# Designing a nanobody against a DUF424 domain-containing protein

The target, a DUF424 domain-containing protein: MTDDEGTDAPADSGLLLTERETEEGLLVSVCDENVLGETFEDGELSLAVTEEFYGGDPASAETVVASLARCDTANLVGSTAVEIAIDQGFVDEANVLDIDGTRHAQLLWM

The starting nanobody: QVQLQESGGGLVQAGGSLRLSCTTSGFLSFYDALSWFRQAPGEEREFVGEISSEDILFRYADSVKGRFTISRDNAKNTFYLQMNSLKTEDTAVYYCARGRGPDITVRESEYDPWGQGTQVTVSS

Co-folded model of the target and the binder:
């Protein structure tokens, strides 16, 4: 409590986290910092990682895990974000989309 | 309950452009998507394109890719279909519909509700 109350630098995990309350519950968005603003394409599919929807706050892996565990749904973009969810057992690797060199997964607890 | 209404249809010459609108009333769930379909007389309804409610994933039929673009205006609860380089075979009634958002690995598309449709006629 004495050592951790300062205004420390943001977590430097390479992850951005947004939480949104909706009428249908808590929506969590997580992306790797390095994919923000990019567009990935494969056949008919295009994945656009817009700042409007994914421009969140830097967050530690631990904070991301906590948010994913209590959300109603989540969207994940990027290898780091998706690997965290797979490692925690929140997402089955078989349900991960590999598109144009990045990864995307959706988590629905409902 | 969500309701959808298309507008912006009309007559346009081949090579021209037209923008359709789909206005939503009520909230879309974060797992919903909005899709555009079209149906020419005597033909089956065919998929045109789709955008998720989160603007992260979108899809276009090969026949329109590069010519049509879906976009949204969050402030107006409105989605658009910008149609460029129109061809006579694009003549159809265009519908917007709500579907389940893309499940990136396994998902069947179910669309409910549908709009009433707006006619697009492309003359040579």
């Amino acid at each position: 409590m004495t050592d951790d109350e300062g205004t420390d630098a943001p977590a430097d995990s390479g992850l951005l986290l947004t939480e949104r309350e909706t009428e249908e519950g808590l929506l969590v968005s997580v992306c790797d910092e390095n994919v923000l603003g990019e567009t990935f394409e494969d056949g008919e599919l295009s994945l656009a990682v817009t700042e409007e929807f994914y421009g969140g706050d830097p967050a530690s892996a631990e904070t991301v895990v906590a948010s994913l565990a209590r959300c109603d749904t989540a969207n994940l973009v990027g290898s780091t974000a998706v690997e965290i969810a797979i490692d925690q057992g929140f997402v089955d690797e078989a349900n991960v989309l590999d598109i144009d060199g990045t990864r995307h997964a959706q988590l629905l607890w409902m | 309950q969500v309701q959808l209404q298309e507008s912006g249809g009309g007559l346009v010459q081949a090579g021209g452009s037209l923008r359709l609108s789909c206005t939503t009333s009520g909230f879309l769930s974060f797992y919903d998507a909005l899709s555009w379909f079209r149906q020419a007389p005597g033909e089956e309804r065919e998929f045109v394109g789709e955008i998720s409610s989160e603007d992260i994933l979108f899809r276009y039929a090969d026949s329109v890719k590069g010519r049509f673009t879906i976009s949204r205006d969050n402030a107006k609860n409105t989605f658009y279909l910008q149609m460029n380089s129109l061809k006579t075979e694009d003549t159809a009634v265009y519908y917007c519909a709500r579907g389940r958002g893309p499940d990136i690995t396994v998902r069947e598309s179910e669309y409910d509700p549908w709009g009433q449709g707006t006619q697009v006629t492309v003359s040579s």

The site combines an exposed strand edge around target Ser46 and Ala48, a helix carrying Phe53 and Tyr54, and a sheet face where Leu27, Leu97 and Leu108 lie among polar residues. The nanobody's CDR2 loop pairs with the edge, while CDR1 and CDR3 settle on the face.

All structures and binding effects here are computed predictions, not measurements. Numbering runs sequentially along each chain, without an antibody scheme. Each mutant is made from the baseline, the best nanobody so far.

## CDR1 and CDR2, from the target's Glu24 loop to its strand edge

Relative to the baseline, would F27E be expected to raise or lower binding? Lower it, most likely. Binder Phe27 rests against target Glu23, and a glutamate there may repel it. The mutant has no reliable pose to confirm this.

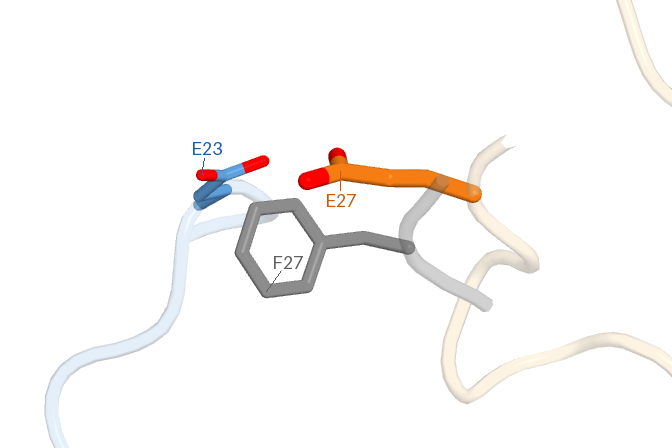
F27E beside target Glu23, with the old side chain gray, the new one orange and target residues blue. These views use one predicted model apiece and draw its polar contacts as dashes; the text counts only contacts that most of the models share.

Does S29R+E54F make the nanobody bind better? No, predicted binding stays about the same. Binder Arg29 turns a hydrogen bond with target Glu24 into a salt bridge, and binder Phe54 reaches target Phe53 as well as Leu27. The contacts don't explain why this brings no benefit.

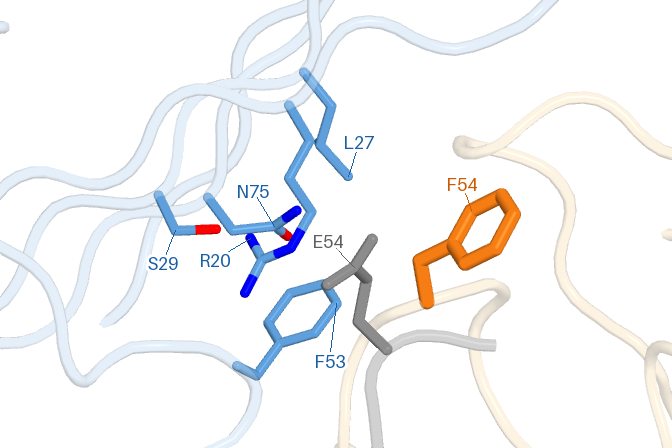
E54F among target Leu27, Phe53 and Asn75.

Would S29W+T105W be a gain or a loss for binding? A predicted loss. Binder Ser29 hydrogen-bonds to target Glu24, and binder Thr105 lies against target Asn95. Tryptophan may be too bulky for either spot, though the mutant's placement is uncertain.

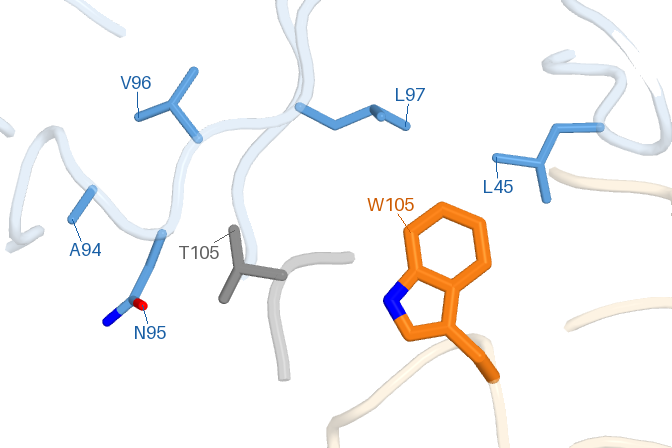
T105W laid onto the baseline's pose, near target Asn95 and Leu97.

Weaker or stronger: the nanobody with S29P+F58I? Neither, as modelled. The hydrogen bond to target Glu24 and the backbone pairing with target Ser46 both disappear, and the nanobody sits differently, so the tie says little about either position.

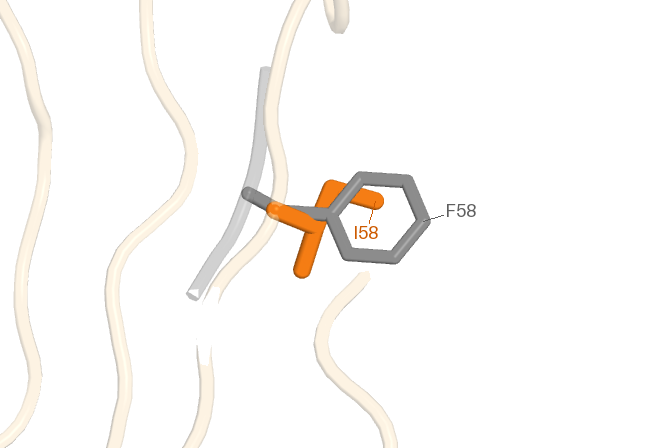
F58I, with the baseline laid onto the new pose.

Should we expect F27V to raise or lower binding? Neither; it likely leaves binding unchanged. Valine only grazes target Glu23 and Glu24, suggesting that the ring is dispensable even though glutamate is a poor replacement.

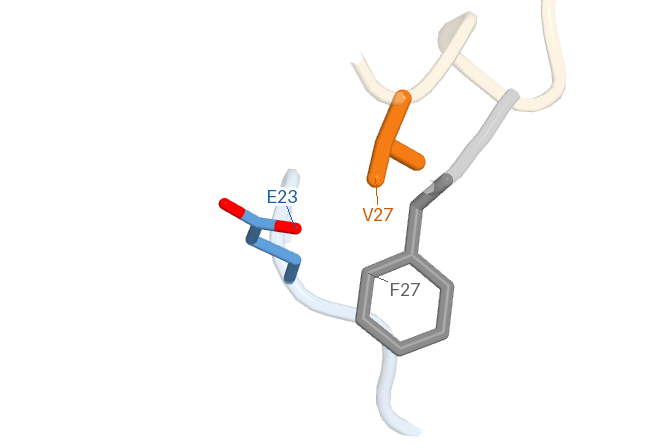
F27V beside target Glu23.

Does S53Y+D55R improve binding? No, it is predicted to bind worse. Neither original residue holds a steady target contact, and the mutant cannot be placed reliably, so the cause is unclear. Added bulk and reversed charge are both candidates.

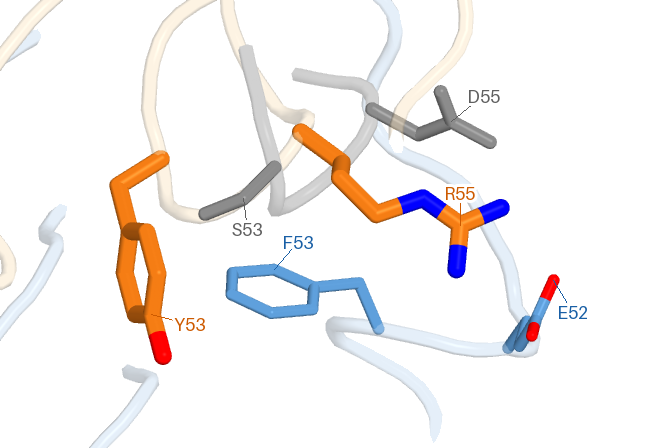
S53Y+D55R near target Glu52 and Phe53.

Would E54L be a gain or a loss? Neither one, by prediction. Binder residue 54 trades target Leu27 for Phe53, while binder Ile104 loses target Leu97. As with phenylalanine, a hydrophobic side chain here shows no evident advantage.

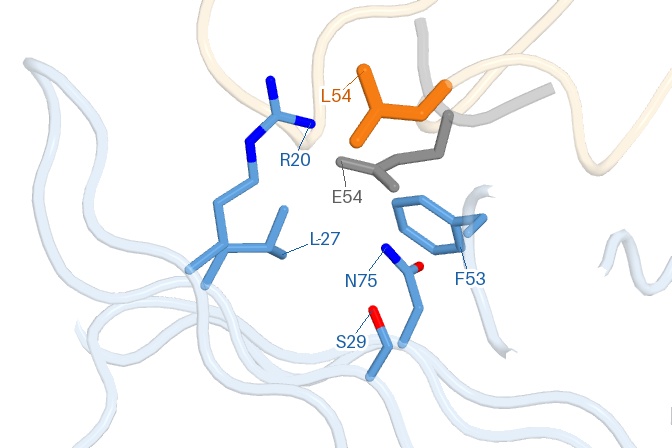
E54L among target Leu27, Phe53 and Asn75.

Weaker or stronger with D55E+F58T? Stronger, as computed, and this becomes the baseline. Binder Asp55 has no steady contact, but glutamate, one carbon longer, lies against target Phe53 and hydrogen-bonds to target Tyr54 and His104. Binder Thr58 gives up packing against target Ser46 but keeps the backbone bond. This mutant alone cannot divide the credit.

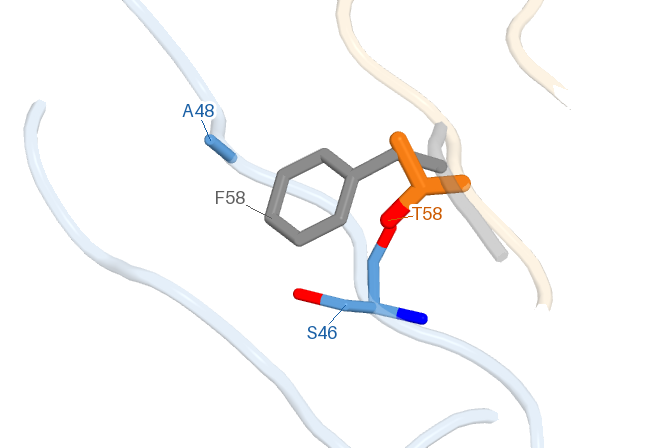
F58T beside target Ser46 and Ala48.

## The sheet face and the strand beside it

Would Y31N+I104V be expected to raise or lower binding? Lower it, and by a lot. Binder Tyr31 covers target Leu108 and Met110, while binder Ile104 meets target Leu45 and Leu97. Shrinking both plausibly strips away hydrophobic contact, though no dependable pose emerges.

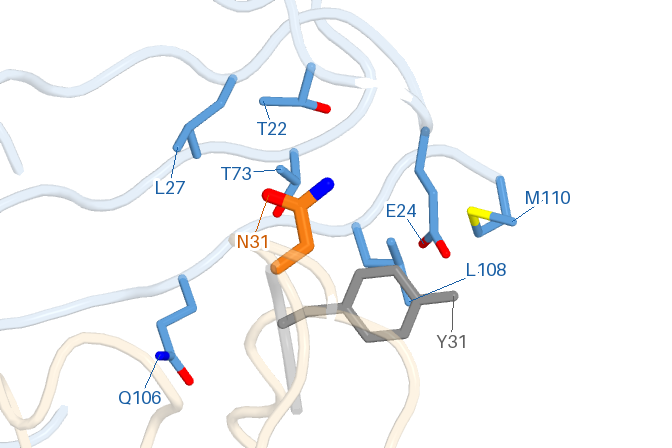
Y31N near target Gln106, Leu108 and Met110.

Does E55I+L57Y bind better? No, predicted binding is far worse, with no convincing placement. Isoleucine cannot make glutamate's hydrogen bonds to target Tyr54 and His104, and tyrosine may not fit where binder Leu57 meets target Leu47. Either could be responsible.

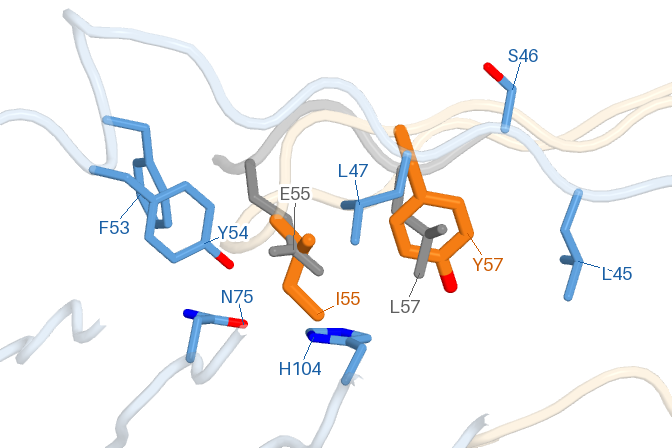
E55I+L57Y laid onto the baseline's pose, near target Leu47, Tyr54 and His104.

Is T58F a gain or a loss? A computed loss. Phenylalanine keeps the backbone bond and restores packing against target Ser46, so the contacts don't explain the drop. The reversal does isolate position 58: alongside binder Glu55, threonine is preferred.

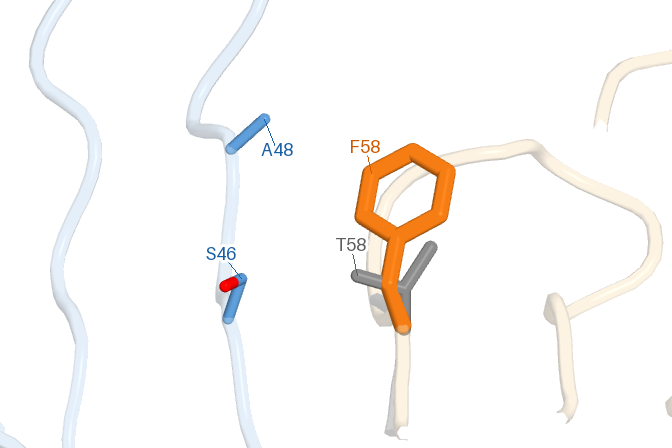
T58F beside target Ser46 and Ala48.

Weaker or stronger: the nanobody with P102F? Stronger, by prediction, and the mutation joins the baseline. Proline leans on target Gln106; phenylalanine reaches target Leu45 and Leu97 and makes a backbone hydrogen bond to that glutamine. The ring probably suits the leucine patch, and replacing proline also frees a backbone NH. Elsewhere, binder Leu57 gains contact with target His104, and binder Ile104 with target Asn95.

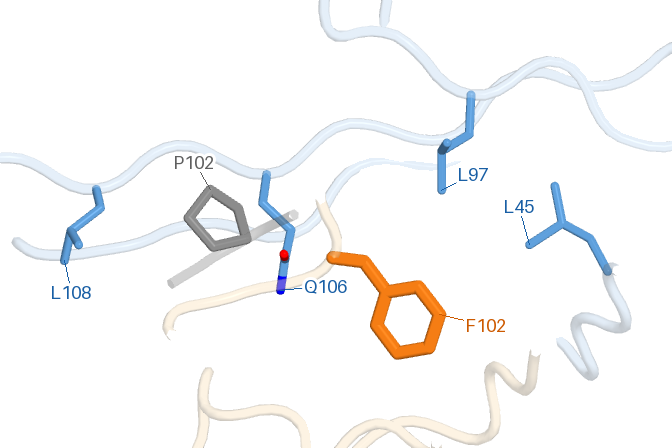
P102F among target Leu45, Leu97 and Gln106.

Would L57Y alone be expected to raise or lower binding? Lower it sharply, most likely. Binder Leu57 nestles against target Leu47 and His104, and the mutant finds no trustworthy pose. The space may be too tight for tyrosine, which could also account for the E55I+L57Y result.

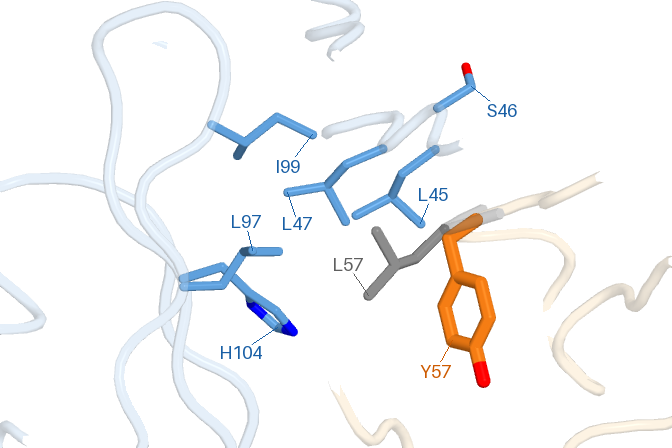
L57Y near target Leu47, Ile99 and His104.

Does Y31T improve binding? No, modelled binding stays about the same, so tyrosine remains. Threonine still touches target Thr73 and Leu108, and adds packing and a backbone hydrogen bond with target Gln106. Binder Ser29 loses its bond to target Glu24, perhaps offsetting those additions.

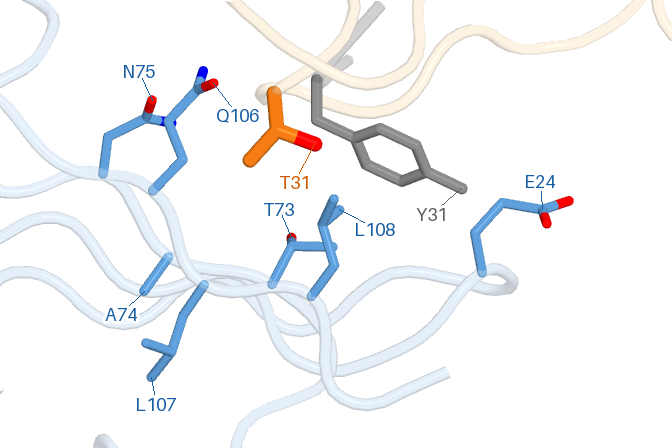
Y31T beside target Thr73, Gln106 and Leu108.

Would F30M+E55L be a gain or a loss? A large predicted loss, with the pose unresolved. Binder Phe30 sits against target Thr22, Glu24, Leu27 and Thr73, while binder Glu55 now hydrogen-bonds to target Tyr54, Asn75 and His104. Leucine cannot sustain that network, although methionine may share the blame.

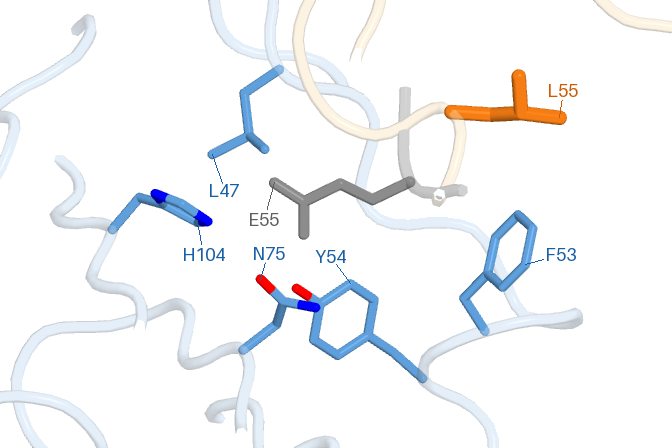
E55L among target Tyr54, Asn75 and His104.

Weaker or stronger with L57I+F102L? Much weaker, as computed. Binder Ile57 retains target Leu47 and His104. Binder Leu102 keeps the backbone bond to target Gln106 but loses target Leu45 and Leu97. That points toward the missing ring, without clearing isoleucine.

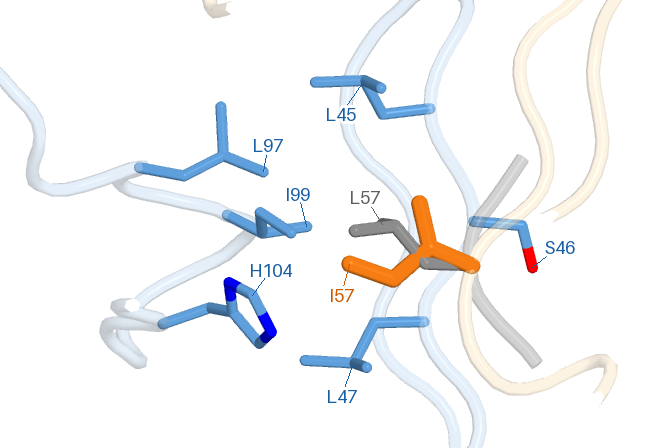
L57I near target Leu47 and His104.

## Around target Thr22 and Gln106

Should S29G+F30N raise or lower predicted binding? Raise it, substantially, and both mutations enter the baseline. Binder Asn30 hydrogen-bonds to target Thr22, makes a backbone bond to target Glu24, and still fits against target Leu27 and Thr73. Binder Gly29 merely brushes target Glu24, while binder Tyr31 gains packing with target Gln106 and Leu107. Asparagine may suit this partly polar patch and glycine may let the loop settle, but neither is tested alone.

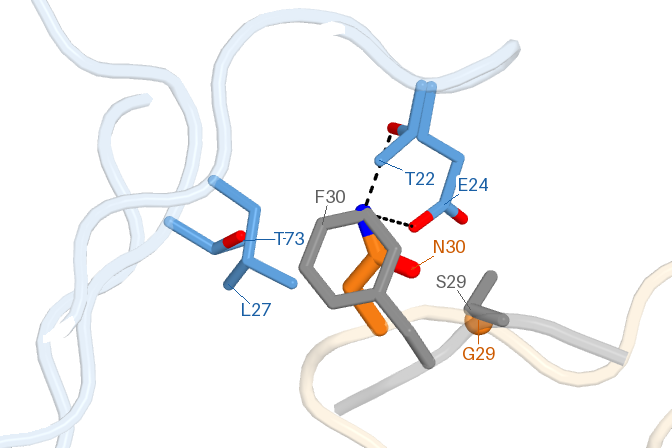
S29G+F30N beside target Thr22, Glu24, Leu27 and Thr73.

Does Y31S make the nanobody bind better? No, it is predicted to bind far worse. Serine preserves the backbone bond to target Gln106 but loses the packing along target Gln106, Leu107 and Leu108. Threonine, tolerated on an earlier baseline, still reaches target Leu108, so covering this surface seems to matter more than having a ring.

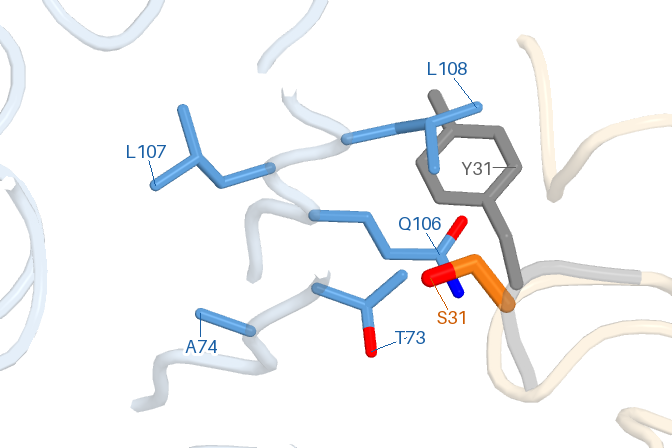
Y31S beside target Gln106, Leu107 and Leu108.

Would F102W be a gain or a loss? A large loss, as modelled. Tryptophan keeps target Leu97 but loses target Leu45 and the backbone bond to target Gln106, and binder Glu54 loses target Leu27. The larger ring apparently cannot sit as phenylalanine does.

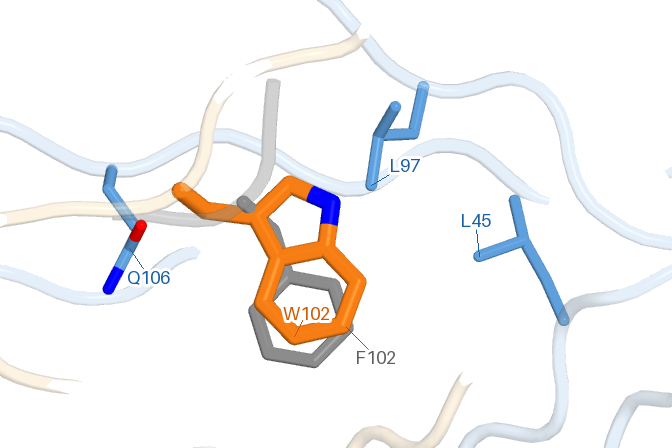
F102W among target Leu45, Leu97 and Gln106.

## The whole interface

The best design carries S29G+F30N+D55E+F58T+P102F. Its interface is modelled with confidence, and it is predicted to bind far better than the starting nanobody.

Its sequence: QVQLQESGGGLVQAGGSLRLSCTTSGFLGNYDALSWFRQAPGEEREFVGEISSEEILTRYADSVKGRFTISRDNAKNTFYLQMNSLKTEDTAVYYCARGRGFDITVRESEYDPWGQGTQVTVSS

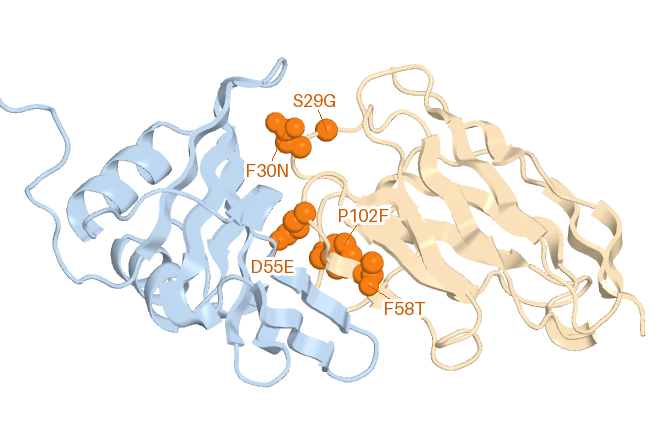
The final complex, with the target pale blue, the nanobody pale orange and mutated side chains as orange spheres.

The predictions favor a binder that pairs backbone to backbone with the strand edge, joining binder Ile56, Thr58 and Tyr60 to target Ala48, Ser46 and Glu44. Alongside, they favor glutamate at 55 for target Tyr54 and His104, leucine at 57 for target Leu47, and phenylalanine at 102 to span target Leu45 and Leu97. In CDR1, they favor Gly29 with Asn30, and enough side chain at 31 to cover target Leu108.

They argue against binder Glu27, Ser31, Tyr57 and Trp102, and against Phe58 alongside Glu55. Hydrophobic residues at 55 and leucine at 102 also look unfavorable, though only double mutants test them. On this target, matching each patch's size and polarity appears to count for more than adding bulk.